# Redesigning a nanobody against a cyanobacterial GST C-terminal domain-containing protein

Target, from Cyanophyceae: MLPSDAKDLAIVGMVELATNELLPATVPLSPVMLGLSAGDPEKIEQALQKISIVLKFFESLLDERPFFGSENITLAEPLAGTVLPWLPRGGVSLSGYPKLNAWCDRIQARPSWQATEATPEIMEAFKSSPMIARMAAAQNS

Starting nanobody (both chains are numbered sequentially, without an antibody scheme): EVQLVESGGGLVQAGGSLRLSCVASGIGANVNRMAWYRQPPGNERDWVATIGDELLVYADSVKGRFTVSRDNAKNTLYLQMNSLEPEDTATYYCWDYRNKIWGQGTLVTVSS

Co-folded model of the target and the binder:
């Protein structure tokens, strides 16, 4: 669903843009977030700066309503839901962003979210995957 | 210029605990984006943990035994080391990602 108000519709669009900024910033951190290796110190520094900037921006997009730009679920929720609720599992705390943290709690409490959530067994299989090996190898330059 | 000074190292029996400190000083010093590393005798420097504004992660070898914290008012980074093992014997260094500097190191020796 999309909000009808132009300002609120723009908020949903900004969530998409912020998600597209955040996701690539986590790539250099993936080996570190998974506890696999030290990572490239310069790429780590750049990623930490970017993540801080983007998380602050997400926080600024939440007002008193429970969702981005709406009292109800919009397209912003599944978009941001691909990355934000997973960050704490990789060691990225959202405690400094109280509105965003509460938003993540609301998303994770939904039955639809819980039905699609990766189990510990799936996460272990993913950690063993060729994709993770490829990401870890890119870290070694 | 920023400087890092580690302290708190010493001799401890296996199973024991130590708390290391890393004090950042100088104009613009902070401990916002830091790491702990260690260098076992005769070996290369190994990553221990990384802490940023939002990030806190540990190497698998120390998870559950080591805890990183900080006191921003004192520009001090801490490493609480519990359940120490002889293989934890090393010189421990803090690293500042922003300024790209190391401290001088503090030696931890864990006897069996």
């Amino acid at each position: 669903m999309l909000p009808s108000d132009a300002k609120d519709l723009a908020i949903v669009g900004m969530v998409e843009l912020a998600t597209n900024e955040l996701l690539p910033a986590t790539v250099p951190l993936s080996p570190v977030m998974l506890g696999l290796s030290a990572g490239d110190p310069e790429k780590i520094e750049q990623a930490l700066q970017k993540i801080s900037i983007v998380l602050k921006f997400f926080e600024s997009l939440l007002d008193e309503r429970p969702f981005f730009g709406s009292e109800n679920i919009t397209l912003a929720e599944p978009l941001a839901g691909t990355v934000l609720p997973w960050l704490p599992r990789g060691g990225v705390s959202l405690s400094g962003y109280p509105k965003l943290n509460a938003w993540c709690d609301r998303i994770q409490a939904r039955p639809s979210w819980q039905a699609t959530e990766a189990t510990p067994e799936i996460m272990e299989a993913f950690k063993s995957s060729p994709m993770i090996a490829r990401m870890a190898a890119a870290q070694n330059s | 210029e920023v400087q890092l000074v580690e302290s708190g190292g010493g001799l401890v029996q296996a199973g024991g605990s130590l708390r290391l400190s890393c004090v950042a000083s100088g104009i613009g010093a902070n401990v916002n984006r830091m790491a702990w590393y260690r260098q076992p005798p005769g070996n290369e420097r190994d990553w221990v943990a990384t802490i940023g504004d939002e990030l806190l992660v540990y190497a698998d070898s120390v998870k559950g035994r080591f805890t990183v914290s900080r006191d921003n008012a004192k520009n001090t980074l801490y490493l609480q080391m519990n359940s120490l093992e002889p293989e934890d014997t090393a010189t421990y260094y803090c690293w500042d990602y922003r300024n790209k500097i190391w401290g001088q190191g503090t030696l931890v020796t864990v006897s069996s």

All structures and outcomes here are model predictions, untested by experiment.

## Leu56Gly/Arg98Ile

The starting nanobody was the first incumbent. Its Leu56, in CDR2, made a backbone-to-backbone hydrogen bond with target Gly91, and Arg98, in CDR3, grazed target Glu45. After these changes, predicted affinity was much lower, and the binder could not be placed reliably. Glycine can form the same bond, but its flexibility may have loosened the loop.

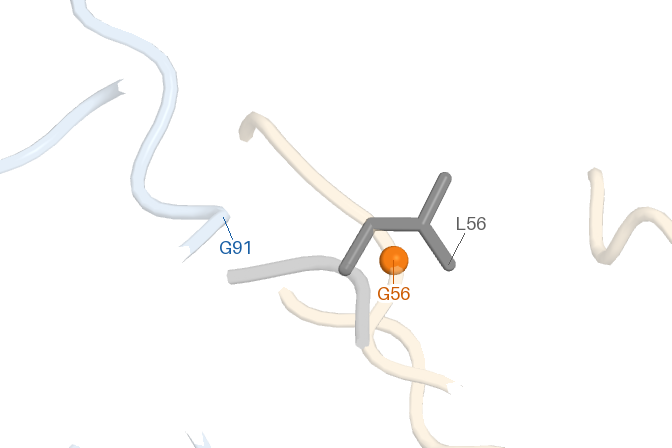
Leu56Gly near target Gly91, with the old side chain in gray, the new residue in orange and the target in blue. Only one of the repeated predictions is pictured each time, with dashes for its possible hydrogen bonds; a bond that most other predictions lack is treated as absent in the text.

## Leu55Met/Tyr58Thr/Tyr97Phe

Binder Leu55 lay against target Leu48 and Gly91, and Tyr58 brushed target Gly35. Tyr97 rested on the target's helical Pro41, Ile44 and Glu45. The predicted effect on binding was strongly negative. No dependable pose emerged to show which change mattered.

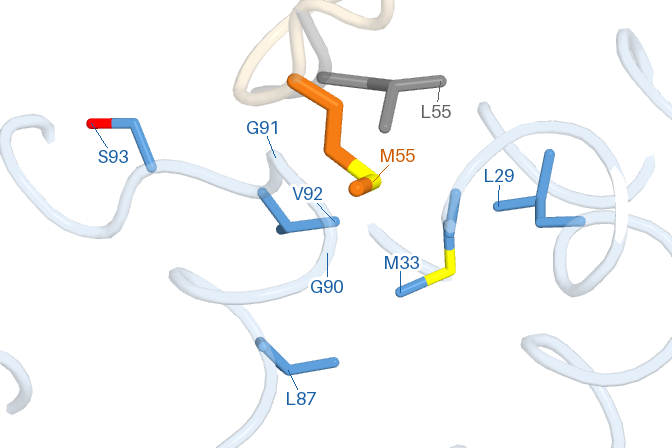
Leu55Met near target Met33, Gly91 and Val92.

## Leu56Asn/Tyr58Leu/Tyr97Phe

These changes replaced the binder residues facing target Gly91, Gly35 and the Pro41 helix, respectively. The design was expected to bind less tightly than the incumbent. Its placement was uncertain, so the role of Tyr97's lost hydroxyl remained unresolved.

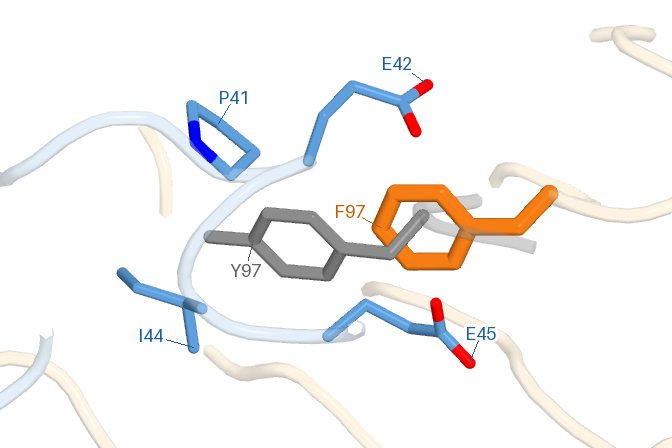
Tyr97Phe beside target Pro41, Glu42, Ile44 and Glu45.

## Trp95Tyr/Tyr97Lys

Binder Trp95 and Tyr97, both in CDR3, leaned on target Pro41. For this variant, the modelled interface bound far worse, with no trustworthy pose. Aromatic faces stack well against proline, and shrinking one while removing the other may have cost too much packing.

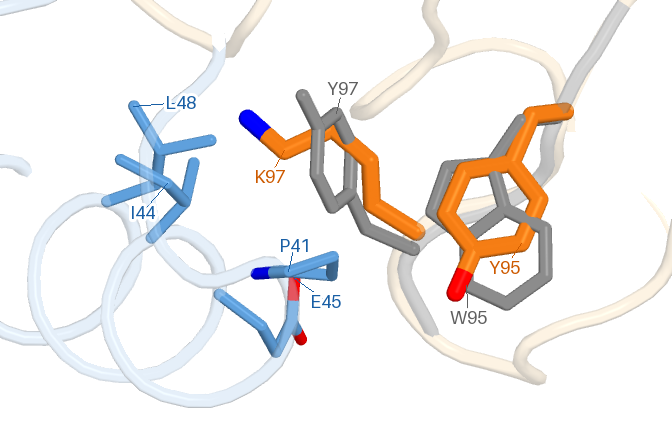
Trp95Tyr/Tyr97Lys near target Pro41, Ile44, Glu45 and Leu48.

## Arg33Met/Tyr97Arg

Binder Arg33, in CDR1, formed a salt bridge with target Glu45 and touched Leu48, while Tyr97 covered the same helix. The complex was predicted to bind more tightly, and this design became the incumbent.

Met33 only skimmed Glu45, but Arg97 took over the salt bridge, suggesting that either position could supply the positive charge. Binder Asp60 gained a salt bridge with target Lys127, although like charges also came together nearby. Binder Glu54 lost its contacts with target Ser52, and Trp47 left target Val32. This mixed rearrangement gave no single explanation for the gain.

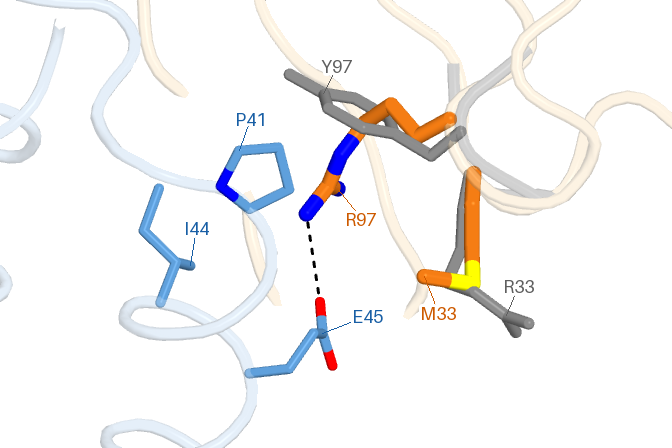
Arg33Met/Tyr97Arg beside target Pro41, Ile44 and Glu45.

## Leu56Phe/Val57Asn

Binder Leu56 held the backbone bond to target Gly91, and Val57 sat against target Val32. After these changes, computed affinity was much lower and the binding mode unclear. A polar asparagine probably suited Val32 poorly, though the bulkier phenylalanine could also have contributed.

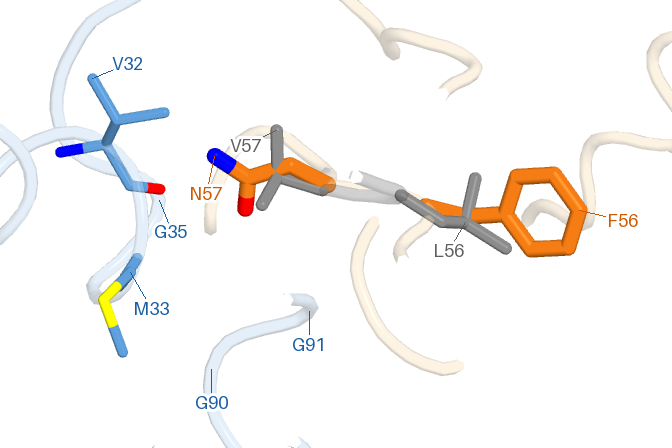
Leu56Phe/Val57Asn near target Val32, Met33 and Gly91.

## Glu54Pro/Leu56Thr/Arg97Tyr

Binder Glu54 and Leu56 made backbone bonds with target Ser93 and Gly91, and Arg97 paired with target Glu45. The predicted effect on binding was negative.

Both backbone bonds survived. Pro54 added contacts with target Leu48, Val92 and Ser93, Tyr97 met Pro41, and Met33 reached Ile44. However, neither position 33 nor 97 now offered Glu45 a positive charge, which may have outweighed the new packing.

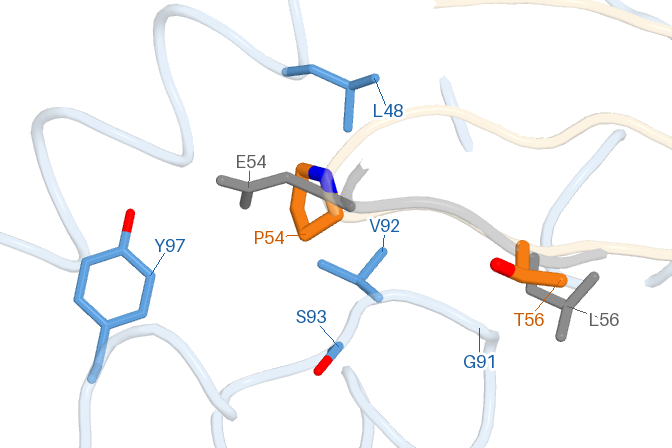
Glu54Pro/Leu56Thr beside target Leu48, Gly91, Val92 and Ser93.

## Leu55Gly/Tyr58His

In the incumbent, Leu55 nestled against target Leu48 and Val92, while Tyr58 lightly touched target Gly35. This design was expected to bind much less tightly, and its pose was unreliable. Glycine left no side chain for that hydrophobic patch, a plausible cause.

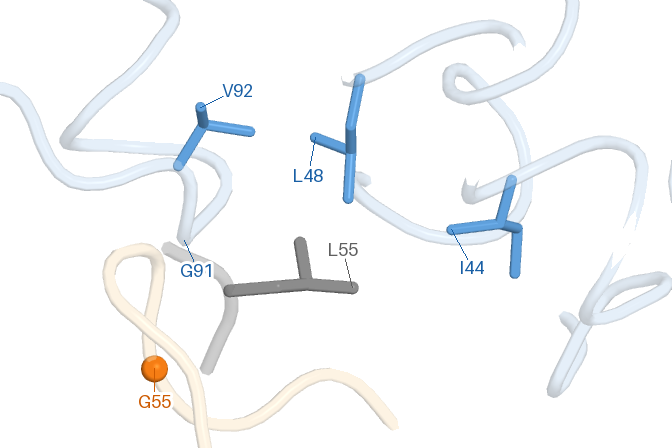
Leu55Gly near target Ile44, Leu48, Gly91 and Val92.

## Leu55Val/Tyr58Phe/Arg97Leu

These changes affected the binder's contacts with target Leu48 and Val92, Gly35, and Glu45, respectively. For this variant, the interface was predicted to bind far worse.

Val55 merely grazed target Val32, Ile44 and Gly91, Phe58 stayed marginal, and Leu97 met target Pro41. Binder Arg98 picked up the Glu45 salt bridge, and Tyr37 and Thr50 reached target Ala38, but Asp60 lost a backbone bond to target Gly35. A salt bridge alone was apparently insufficient, and valine may have been too short to replace leucine.

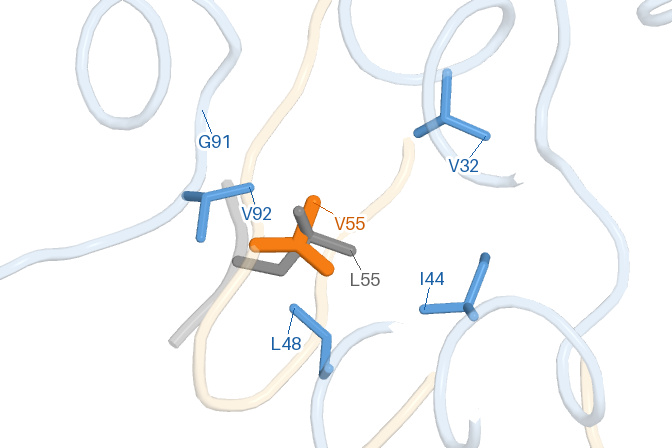
Leu55Val among target Val32, Ile44, Leu48, Gly91 and Val92.

## Asp53Gly/Leu56Thr

Binder Asp53 had no persistent target contact, whereas Leu56 bonded to the backbone of target Gly91. The modelled complex bound much less tightly than the incumbent and lacked a credible pose. Contacts did not explain this, though a change in CDR2 shape might.

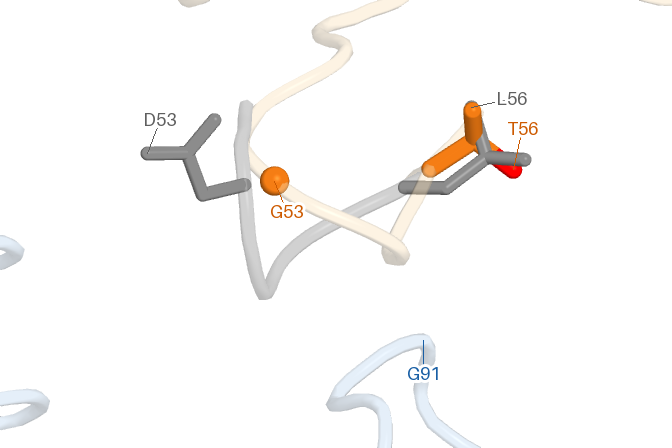
Asp53Gly/Leu56Thr near target Gly91.

## Gly52Phe/Glu54Pro/Tyr58Gln

Binder Gly52 made no stable contact, Glu54 bonded to the backbone of target Ser93, and Tyr58 brushed target Gly35. After these changes, predicted affinity was higher, and the design became the incumbent.

Phe52 spread across target Pro41, Ile44, Glu45 and Leu48, a largely nonpolar helix face suited to an aromatic ring. Pro54 kept the Ser93 bond and touched Leu48, while Gln58 remained peripheral. Binder Trp47 also reached target Leu36, and Thr50 bonded to the backbone of target Ala38. The ring's packing and proline's rigidity were plausible contributors, but neither was tested alone.

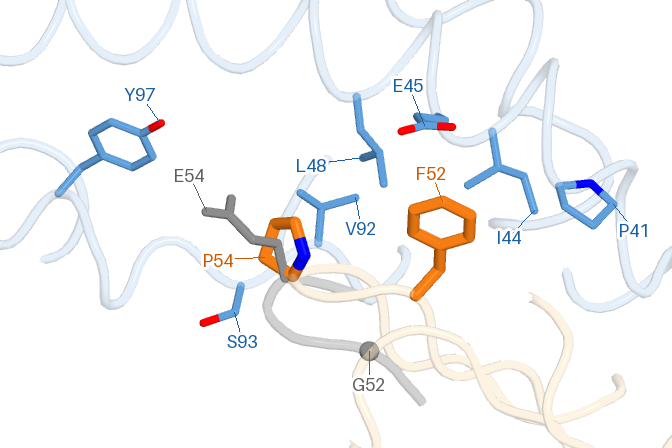
Gly52Phe/Glu54Pro beside target Pro41, Ile44, Glu45, Leu48 and Ser93.

## Pro54Glu/Arg97Phe

Binder Pro54 contacted target Leu48 and Ser93. Arg97 now lay on target Pro41 and hydrogen-bonded to the backbones of Ala38 and Gly39. The computed effect on binding was strongly negative, and no convincing pose was found. Phenylalanine could not make those bonds, and position 33 still lacked a positive charge. Losing proline may also have relaxed CDR2.

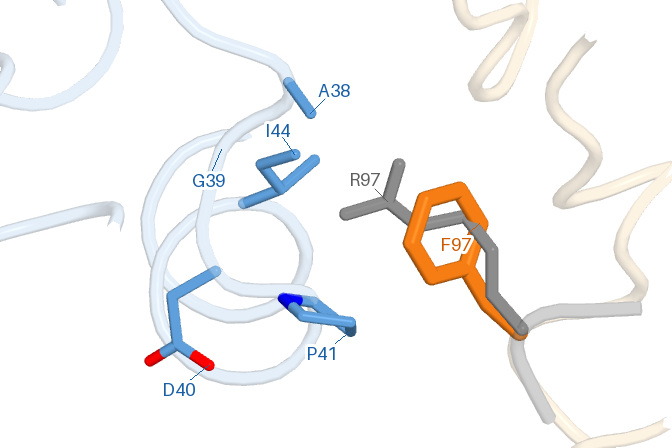
Arg97Phe near target Ala38, Gly39 and Pro41.

## Leu55Met/Leu56Lys

Binder Leu55 rested against target Gly91, and Leu56 bonded to its backbone. Following these changes, the binder was expected to hold the target much less tightly. Its position was uncertain, but long, flexible side chains may have supported this stretch less well than the leucines.

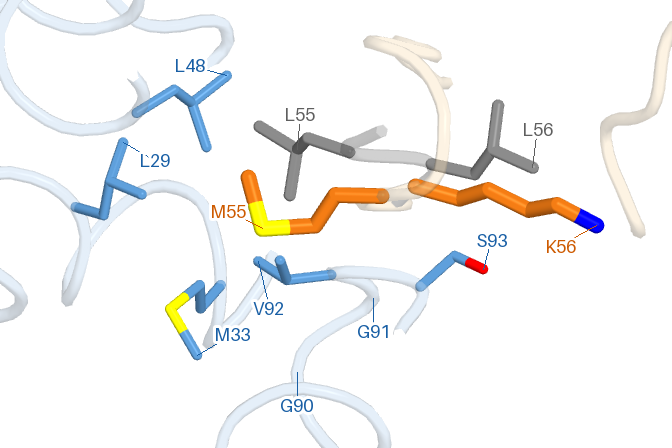
Leu55Met/Leu56Lys near target Leu48, Gly91 and Val92.

## Met33Arg/Arg97Tyr

Both changes restored starting residues. Binder Met33 had only skimmed target Pro41, while Arg97 touched it and bonded to target Ala38 and Gly39. For this variant, the interface was predicted to bind better, making it the incumbent.

Arg33 regained the Glu45 salt bridge and Tyr97 lay on Pro41, although Trp47 lost target Leu36 and Thr50 lost its bond to Ala38. The opposite swap had been favored earlier, so the preferred arrangement apparently depended on the remodelled CDR2, perhaps because Phe52 now shared the same helix face.

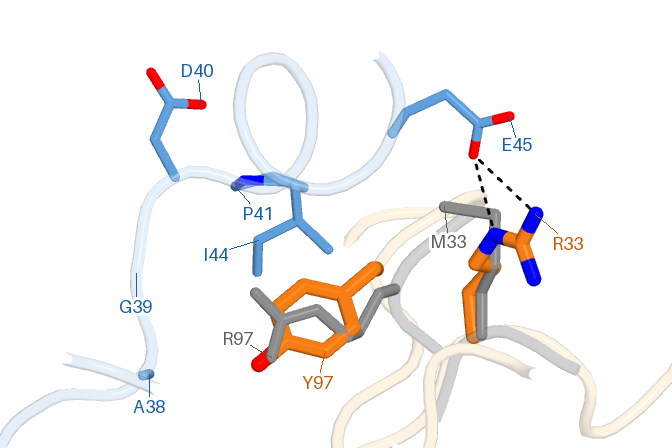
Met33Arg/Arg97Tyr beside target Pro41, Ile44 and Glu45.

## Asp53Gln/Leu55Asn

Binder Asp53 grazed target Leu48, and Leu55 sat firmly against it. The complex was predicted to bind much less tightly than the incumbent, with no well-supported pose. Asparagine is close to leucine in size, but its amide was probably a poor partner for Leu48.

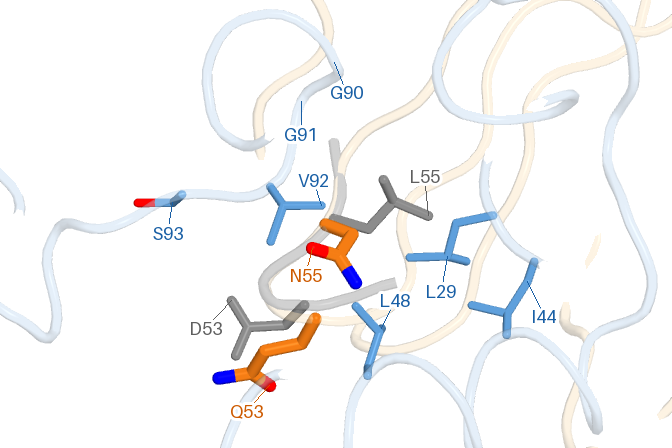
Asp53Gln/Leu55Asn near target Ile44, Leu48, Gly91 and Val92.

## Final design and the target's preferences

The best design carried Gly52Phe/Glu54Pro/Tyr58Gln relative to the start. It was predicted to bind far better, with a confidently modelled interface.

Final sequence: EVQLVESGGGLVQAGGSLRLSCVASGIGANVNRMAWYRQPPGNERDWVATIFDPLLVQADSVKGRFTVSRDNAKNTLYLQMNSLEPEDTATYYCWDYRNKIWGQGTLVTVSS

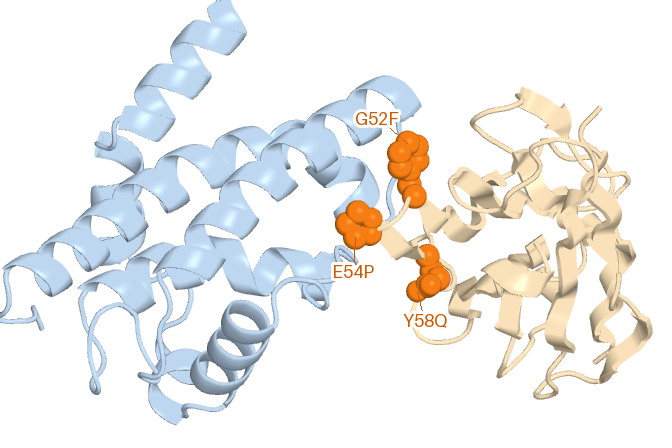
The final complex, with the target in pale blue, the binder in pale orange and side chains that differ from the start as orange spheres.

The predictions favored nonpolar cover on the target helix from Pro41 to Leu48. Aromatic Phe52 spanned it, Pro54 and Leu55 met Leu48, and Tyr97 rested on Pro41. They also favored a positive partner for target Glu45, best supplied by Arg33 in the final setting.

The target's loops were held largely through backbone bonds, from binder Pro54 to Ser93, Leu56 to Gly91 and Asp60 to Gly35. Framework Trp47 added a broad ring against target Gly35, Ser37 and Ala38.

The predictions argued against leaving positions 33 and 97 both uncharged, and against disturbing binder Asp53, Leu55 or Leu56. Every design that replaced one of those three fared worse, particularly clearly for smaller or polar residues at 55, though each also carried other changes.